# Reading a Nanobody Interface on a Bacterial Receiver Domain

The target is a response regulator receiver domain-containing protein from Acidimicrobiaceae. Receiver domains of this family typically relay signals in bacteria. The surface used here combines oily residues (I20, V22, L116), acids (E21, E41, D43, E117) and a loop running from G70 to H74.

Target sequence: MIVSDSTETRAEIASHLSLIEVQIIEVASGKDVRSYVERHEPDLVISDMQVGSMGGYAIVMDLRLEESGGRQGHTPVLLLLDRRADVFLARRCRAEGYLVKPISGIRLRKAVAALLEGRTFEDSAFRPIETSAR

The binder is a nanobody, a single antibody domain that reaches its target mostly through three loops, CDR1, CDR2 and CDR3. Residues are numbered sequentially along each chain, not by an antibody scheme.

Starting nanobody: QVQLAESGGGLVQAGGSLRLSCAASGRTSRILKMGWFRQAPGKERDFVAGIYLKTGRIYYADSVKGRFTITRDNYKNTLYLQMDSLKPEDTAVYYCKGLESYGLGLRFGNVWGQGTLVTVSS

A model of the two together, with the target as the first chain:
Amino acid sequence: MIVSDSTETRAEIASHLSLIEVQIIEVASGKDVRSYVERHEPDLVISDMQVGSMGGYAIVMDLRLEESGGRQGHTPVLLLLDRRADVFLARRCRAEGYLVKPISGIRLRKAVAALLEGRTFEDSAFRPIETSAR
Amino acid sequence: QVQLAESGGGLVQAGGSLRLSCAASGRTSRILKMGWFRQAPGKERDFVAGIYLKTGRIYYADSVKGRFTITRDNYKNTLYLQMDSLKPEDTAVYYCKGLESYGLGLRFGNVWGQGTLVTVSS
């Protein structure tokens, strides 16, 4: 499932996933995610952090509440972050993975494979060993 | 290419115990996760419990935590659901589900068993 209010973002993610034979469900609004997950039972949700009506942080919280209530199984969430500064939010909501834009097809497919296996994925490209000059 | 077969359902009194089995056959090395769902008569299907096979991560619905336990036997490619302290509201058809990876990791699909009936009498 791909959640973003940007048609371009959804198309980009779907294009990167075209090398993998998966069923893709697109959702344009965060408020619709819970009903779509209940109806379609996706194995993974890929969501923008910034998405209309309900942001990616709130989407993770809502899905965990539904899982706890037994209305659906555990659904891993991969968050797409616009900024490196949003990494702490992705970790705080305990999303199974995150990627910082721009998204490479290789990193996306690695993240998807990891989450479908029950692993976590952190975008290590944004965890510097040295301090960058500013 | 993977087939799932549930067994171990039956009639049991409230407070009793039952163990369900989900035997996987075919190319079982391709299964990423397995889990149990249940559907009571006239109700929607509910998640019960699941396991990711590579990491061993286990998830339970709150209604069964502390009463139900997932275990597995890698030699037999079998997932078990140990159900203790059974209640009448646990009465349902229990389904096994698997997420399969195939085509060298380029394809993914869900496979379901046929279900096994559990009846808990008061």

Every structure and every outcome below is computed, not measured, so whether any of these designs binds in reality is unknown.

Each round makes one or more substitutions in the reference, meaning the best design so far. A variant replaces the reference only if it is predicted to do better.

## Round 1: T55H, K97H and L106R

Problem: CDR2 and CDR3 must suit a surface that is greasy in places and acidic in others. Can T55H in CDR2, with K97H and L106R in CDR3, meet both demands?

Solution: The triple variant is a far poorer predicted binder, so the reference stays. In the reference, T55 lies against target R119, K97 makes slight contact with E41 and D43, and the backbone of L106 hydrogen-bonds to E21. With the substitutions, the model finds no dependable placement for the nanobody. Swapping an oily leucine for a bulky, charged arginine may contribute, but the three changes cannot be separated.

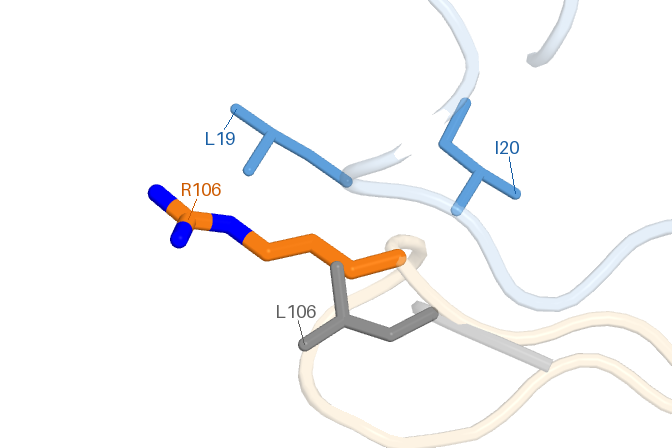
Close-up of L106R near target residues L19 and I20, with the old side chain in gray, the new one in orange and the target in blue. Throughout, dashed lines are the polar contacts of just the one model drawn; some don't hold up in repeat predictions, and the text doesn't count them.

## Round 2: L106I, F108H and N110F

Problem: An aromatic ring can be oily or partly polar, and the choice matters beside a greasy patch. What happens when CDR3 takes F108H, along with L106I and N110F?

Solution: Predicted binding is reduced, and the reference is kept. F108 originally packs against target I20, V22 and L116, and its backbone hydrogen-bonds to E21. H108 still reaches V22 and L116 but loses I20 and the backbone bond. I106 also loses its backbone bond to E21, while position 110 only grazes D43 before and after. Histidine's more polar ring is probably a weaker match for the oily patch, though the other changes may share the blame.

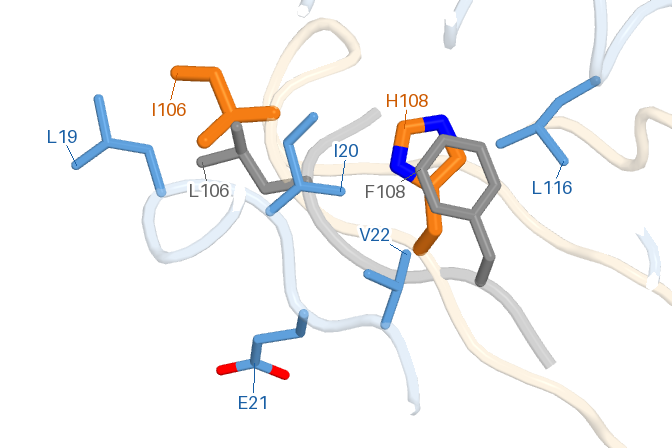
Close-up of F108H and L106I beside target residues L19, I20, E21, V22 and L116.

## Round 3: R57F, L106M and F108P

Problem: Shape matters as much as greasiness. Can CDR3 accept the compact ring of proline through F108P, while L106M and the CDR2 change R57F alter its surroundings?

Solution: The variant is far inferior by the score, and the reference holds. Before the change, the R57 side chain hydrogen-bonds to the backbone of target G118, L106 bonds to E21 through its backbone, and F108 covers I20, V22 and L116. Afterwards no trustworthy pose emerges. Proline is smaller than phenylalanine and not aromatic, so it probably covers less of the oily patch, but no single substitution can be held responsible.

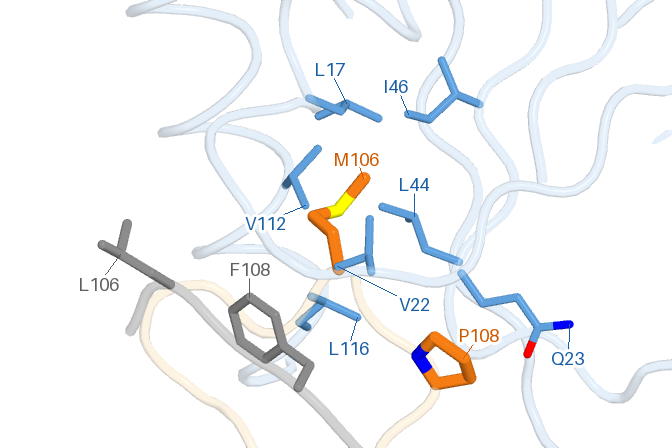
Close-up of F108P and L106M, laid onto the earlier design's pose, with target residues including V22, L44 and L116.

## Round 4: Y59M, K97Y and R107N

Problem: An acidic surface favors positive charge on the binder. What if CDR3 gives up two such charges through K97Y and R107N, while CDR2 trades an aromatic ring for a flexible chain through Y59M?

Solution: Predicted affinity is far lower, and the reference is unchanged. Y59 had rested against target H74, K97 had lightly touched E41 and D43, and R107 had paired its charge with E21. The variant has no reliable modelled pose in which to look for replacements. Asparagine is neutral and cannot restore the charge pairing with E21, which is a likely part of the loss. The other two changes may matter as well.

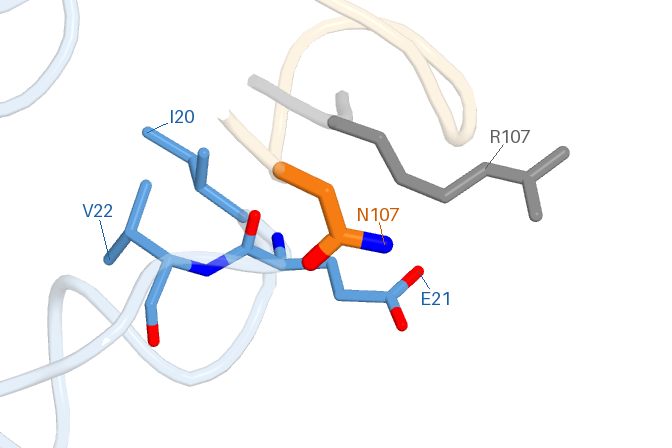
Close-up of R107N, laid onto the earlier design's pose, near target residues I20, E21 and V22.

## Round 5: F108Y

Problem: Tyrosine is phenylalanine with a hydroxyl group added. Can the aromatic position in CDR3 tolerate that touch of polarity, as F108Y asks?

Solution: Yes: this single substitution gives a better predicted binder, and it becomes the new reference. Y108 keeps everything F108 had, namely the packing on target I20, V22 and L116 and the backbone hydrogen bond to E21. Elsewhere, T55 now also packs on G118. The hydroxyl makes no listed contact of its own, so the contacts do not really explain the gain. They show only that the ring still fits.

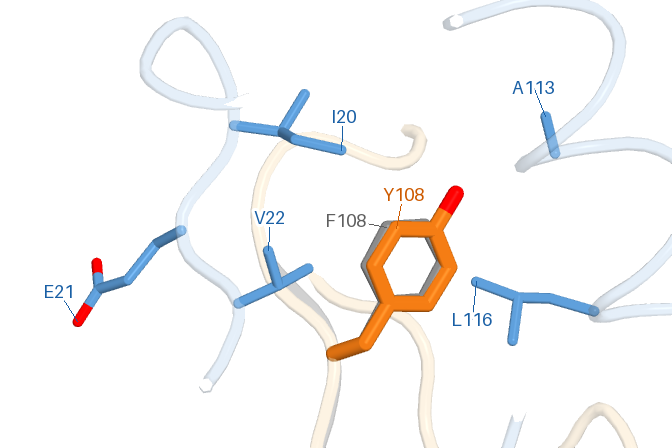
Close-up of F108Y among target residues I20, E21, V22, A113 and L116.

## Round 6: L32W

Problem: A larger side chain offers more surface, but only if there is space for it. Is there room in CDR1 for L32W?

Solution: The modelled interaction gets much weaker, and the reference remains Y108. L32 packs on target L116 and E117. With tryptophan there, the model no longer settles on a convincing placement, so no new contacts can be read. Because this is the only change, the drop belongs to position 32. The likeliest reason is size: tryptophan is far bulkier than leucine.

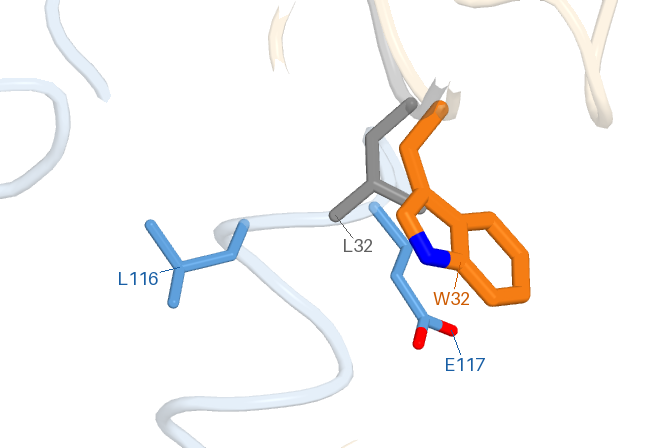
Close-up of L32W next to target residues L116 and E117.

## Round 7: Y52D

Problem: CDR2 approaches a stretch of target that contains an acid. Can a small, negatively charged side chain do the work of a broad ring, as Y52D proposes?

Solution: Predicted binding is sharply reduced, and the reference stands. Y52 spreads over target H74, E117 and G118, whereas the aspartate variant yields no pose worth trusting. The substitution removes an aromatic surface and places a negative charge near the negative E117, so both lost packing and repulsion are plausible causes. With one change made, the effect can be assigned to this position.

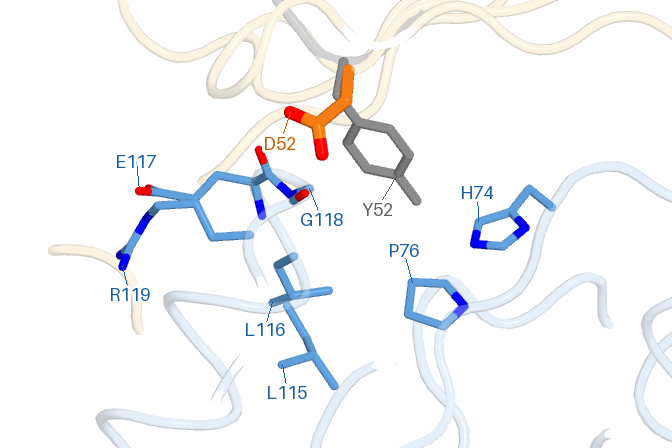
Close-up of Y52D, laid onto the earlier design's pose, near target residues H74, E117, G118 and R119.

## Round 8: L32D, Y59L and Y108F

Problem: Three loop positions can each be made more or less polar. How does the interface respond to L32D in CDR1, Y59L in CDR2 and Y108F in CDR3 together?

Solution: The result is a far poorer predicted binder, so Y108 stays in the reference. The contacts at stake are L32 on target L116 and E117, Y59 on H74, and Y108 on I20, V22 and L116 with its backbone bond to E21. None can be traced in the variant, whose pose is unreliable. F108 was already present in the starting design, so it is unlikely to account for the whole fall. An acid at position 32, close to E117, is a stronger suspect, though unproven.

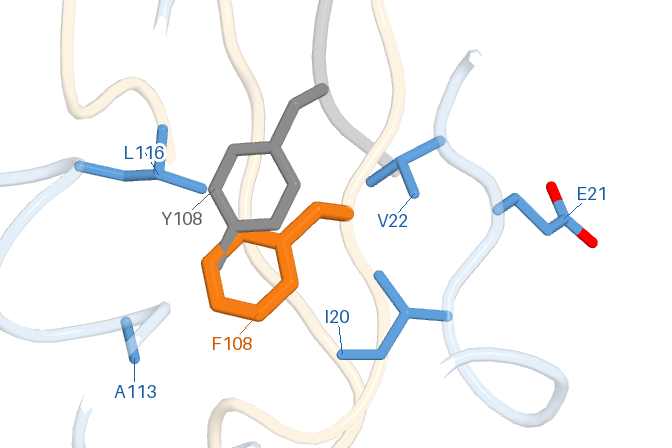
Close-up of Y108F among target residues I20, E21, V22, A113 and L116.

## Round 9: L99F, Y108R and N110L

Problem: Arginine could seek out the target's acids, but it would have to leave an oily patch to do so. Is that a good trade in CDR3, with Y108R joined by L99F and N110L?

Solution: The trade is far inferior by the score, and the reference is retained. R108 does find partners: it forms a salt bridge with target E41 and hydrogen-bonds to the backbone of H40. But the whole pose shifts. Packing on I20, V22 and L116 disappears, as do N110's hydrogen bond to D43, K33's salt bridge with D43 and L106's backbone bond to E21. One new charge pair probably cannot repay the lost oily contact, although three changes are mixed here.

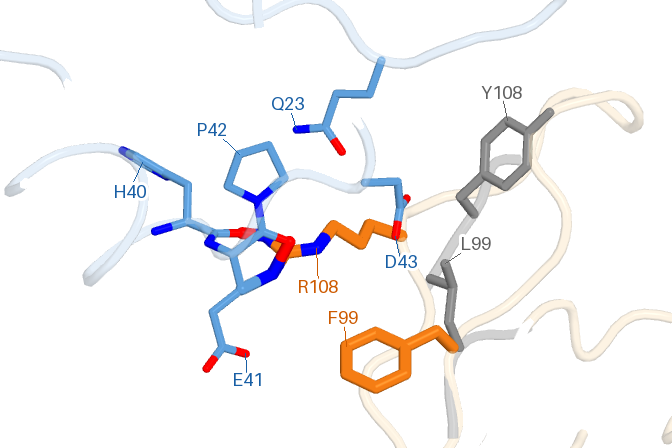
Close-up of Y108R and L99F near target residues H40, E41 and D43, with the old binder laid onto the new pose.

## Round 10: T55V, R107K and N110H

Problem: Sometimes the question is whether a similar residue does the same job better. Can T55V in CDR2, with R107K and N110H in CDR3, refine the fit?

Solution: Predicted affinity is higher, and all three substitutions carry forward in the new reference. V55 still packs on target G118 and R119, and K107 still lies on E21. H110 keeps N110's hydrogen bond to D43 and adds packing against it. R57 also gains a side-chain bond to the backbone of G118, and F47 a backbone bond to R71. The larger histidine may help by covering more of D43, but the gain belongs to the set.

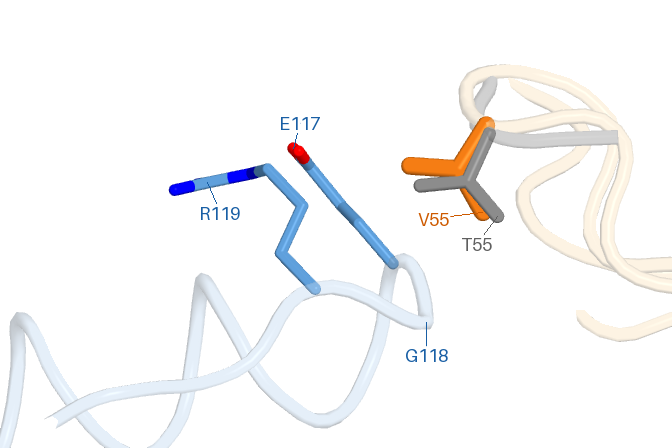
Close-up of T55V near target residues E117, G118 and R119.

## Round 11: G105T

Problem: Glycine has no side chain, so it leaves a loop flexible and its neighborhood bare. Does filling that space with G105T help CDR3?

Solution: On its own, no: predicted binding is reduced, and G105 stays. Glycine barely reaches target I20, and the new threonine finds no lasting partner at all. The added bulk therefore brings no visible return. So small a difference in contacts does not fully explain the decline.

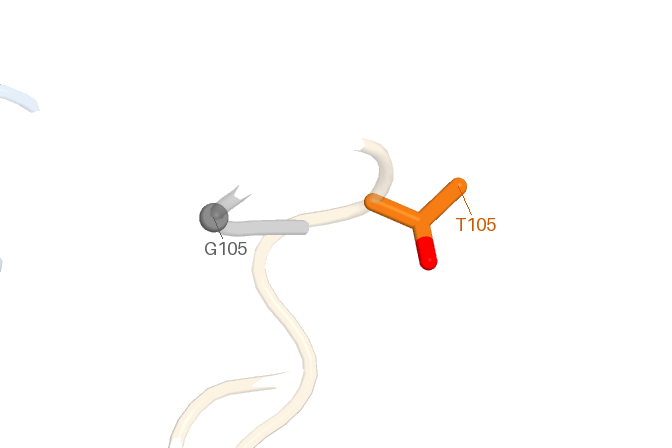
Close-up of G105T, with the old binder laid onto the new pose and no target residue close enough to be drawn.

## Round 12: L99I

Problem: Leucine and isoleucine are equally oily and differ only in where they branch. Does CDR3 notice the difference in L99I?

Solution: It does, since the variant is a poorer predicted binder and L99 is kept. Both residues pack on target D43. The losses appear nearby: K33's salt bridge with D43 and F47's backbone hydrogen bond to R71 are gone. The altered shape of the side chain may disturb these neighbors, but the contacts do not show how.

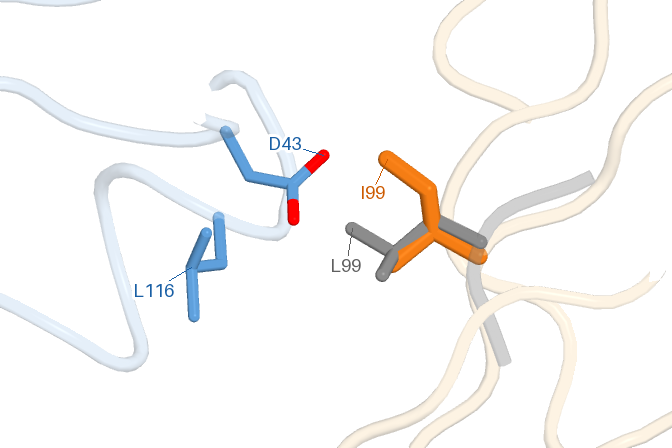
Close-up of L99I near target residues D43 and L116.

## Round 13: L32Y

Problem: Tyrosine is smaller than tryptophan and carries a polar hydroxyl. Is it a workable aromatic for CDR1, through L32Y?

Solution: The modelled interaction gets much weaker, and L32 survives. Y32 touches target E117 but no longer L116, and Y52 also loses L116. K33 gives up its salt bridge with D43 for a side-chain hydrogen bond to the backbone of H74. There are gains too, with Y52 packing on H74 and F47's backbone bond moving from R71 to G70, but they do not compensate. As with tryptophan, the ring is probably too large here.

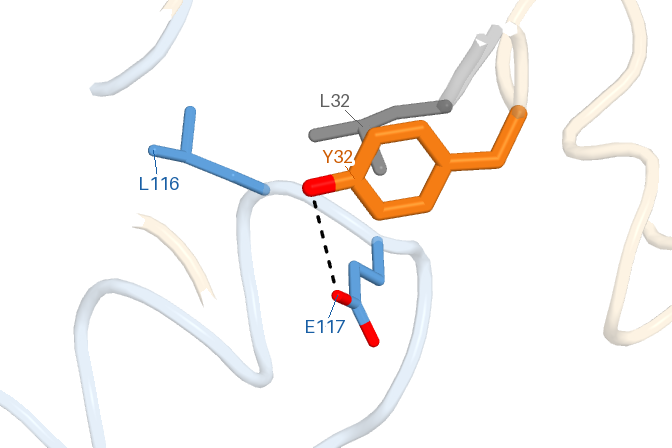
Close-up of L32Y next to target residues L116 and E117.

## Round 14: R57K, G105T and L106P

Problem: Proline stiffens a loop, which can help or hurt. What does L106P do in CDR3 beside G105T, with R57K in CDR2?

Solution: Predicted binding is essentially unchanged, so the reference is not replaced. K57 loses the hydrogen bond that R57's side chain made to the backbone of target G118. T105 lightly touches L19 and I20. P106 packs on I20, though the backbone bond to E21 is missing. The gains and losses may roughly cancel, which would hide any benefit from a single substitution.

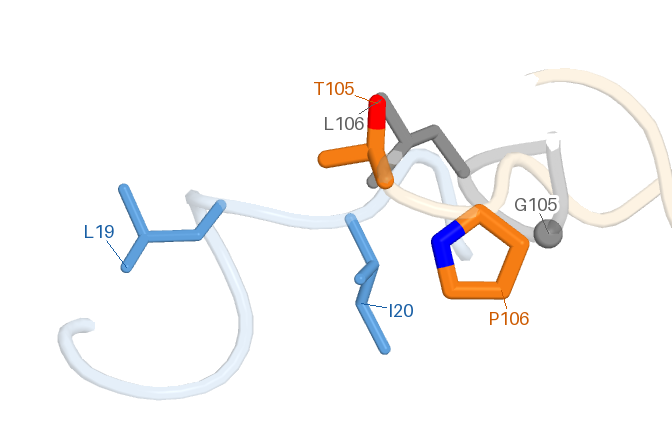
Close-up of L106P and G105T near target residues L19 and I20.

## Round 15: G105T, L106P and Y108F

Problem: The same CDR3 pair can be tested with R57 left in place and a purely oily ring alongside. How do G105T and L106P behave with Y108F?

Solution: Together they make a better predicted binder, and all three enter the reference. T105 now packs on target I20 and E21, while P106 packs on I20 and keeps its backbone hydrogen bond to E21. F108 loses its own backbone bond to E21 but still covers V22 and L116. Y52 also gains H74, and F47 settles on G70. Closer oily contact with I20 is a plausible reason, but the credit is shared.

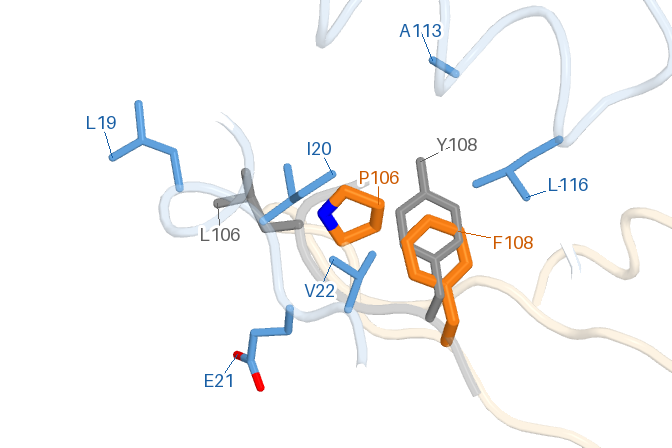
Close-up of Y108F and L106P among target residues L19, I20, E21, V22 and L116.

## Round 16: T105I

Problem: Position 105 now sits between an oily residue and an acid. Would a fully oily side chain serve better, as in T105I?

Solution: It is inferior by the score, and T105 remains. Threonine packs on both target I20 and E21, whereas isoleucine keeps only I20. Threonine's hydroxyl probably makes it the more comfortable neighbor for the charged E21.

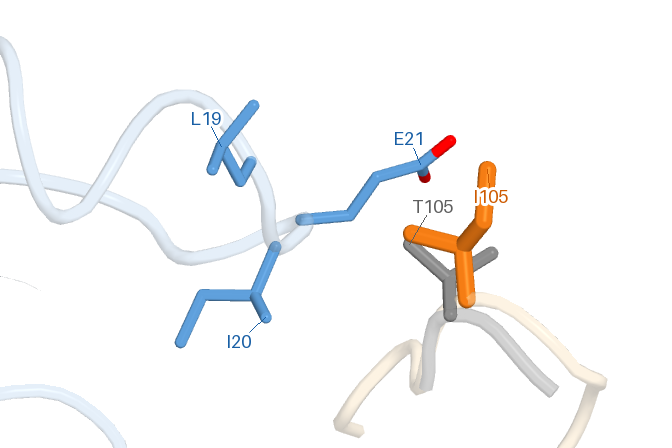
Close-up of T105I near target residues L19, I20 and E21.

## Round 17: Y52D

Problem: A changed CDR3 might alter what CDR2 needs. Does Y52D fare differently in the updated reference?

Solution: No, predicted affinity is again far lower, and Y52 is kept. The tyrosine now packs on target H74, L116, E117 and G118, and the aspartate variant again gives no dependable pose. The explanation offered earlier still fits: a broad ring is lost and a negative charge arrives near E117.

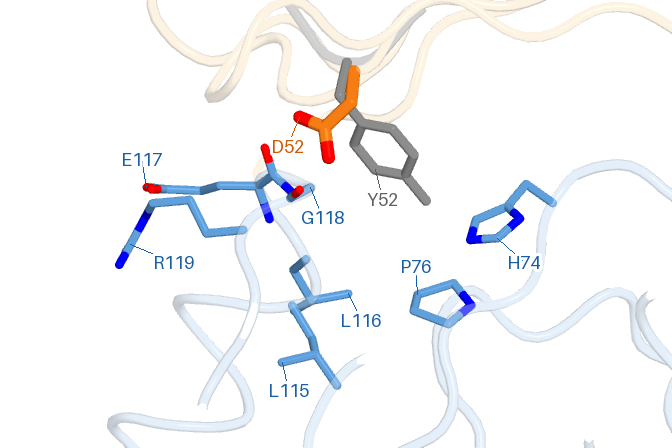
Close-up of Y52D, laid onto the earlier design's pose, near target residues H74, L116, E117 and G118.

## Round 18: R30S, V55T and K107R

Problem: Two positions can be returned to their original residues to see whether the newer ones still matter. What do V55T in CDR2 and K107R in CDR3 do, alongside R30S in CDR1?

Solution: Predicted binding is reduced, and the reference keeps R30, V55 and K107. T55 holds target R119 but loses G118, while R107 packs on E21 just as K107 did. Position 30 has no steady contact in either version. Valine's oilier side chain may suit this spot better, but the three changes came together.

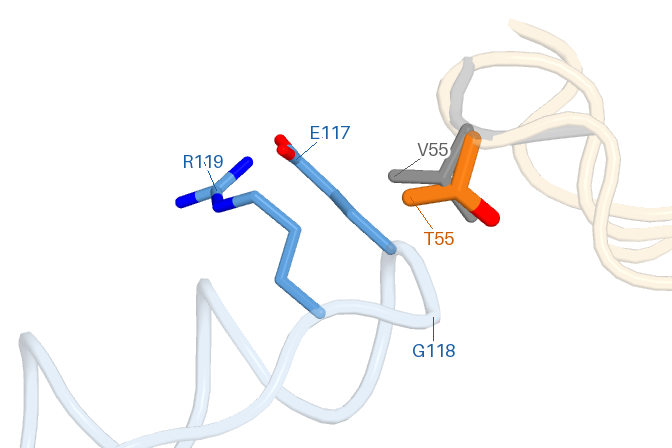
Close-up of V55T near target residues E117, G118 and R119.

## The best design

The reference from round 15 is the overall best, and it is predicted to be a far better binder than the starting nanobody. It differs from the start by T55V, G105T, L106P, R107K and N110H, while position 108 has returned to phenylalanine.

Final nanobody: QVQLAESGGGLVQAGGSLRLSCAASGRTSRILKMGWFRQAPGKERDFVAGIYLKVGRIYYADSVKGRFTITRDNYKNTLYLQMDSLKPEDTAVYYCKGLESYGLTPKFGHVWGQGTLVTVSS

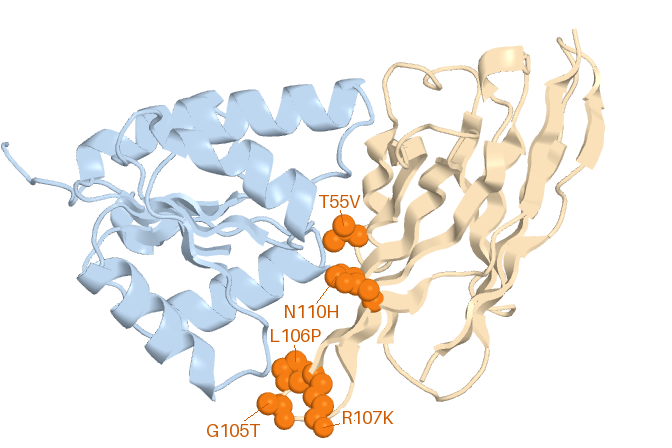
The whole final complex, with the target in pale blue, the binder in pale orange and the side chains that differ from the start shown as orange spheres.

## What this target wants from a binder

The predictions favor a large, mostly oily aromatic at position 108, set against target V22 and L116. Both phenylalanine and tyrosine work there, while histidine, proline and arginine all appeared in weaker combinations. Position 32 favors leucine, since tryptophan and tyrosine each caused a large predicted loss alone. Position 52 favors tyrosine, and aspartate failed there twice. Leucine at position 99 is preferred to isoleucine.

Positive charge suits the acidic parts of the target. In the final model, K33 pairs with D43, K54 with E117 and K97 with E41, while K107 lies on E21. Of these, only 97 and 107 were varied, always in combination, so their individual worth is uncertain. H110 makes a good partner for D43 in the model, and V55 fits against G118 and R119, again with shared credit.

At the tip of CDR3, T105 and P106 look useful as a pair beside I20 and E21. Threonine at 105 did not help when introduced alone, so its value appears to depend on its neighbors. The predictions advise against adding bulk at position 32, placing a negative charge near E117, or giving up the oily contact of position 108 for a new salt bridge.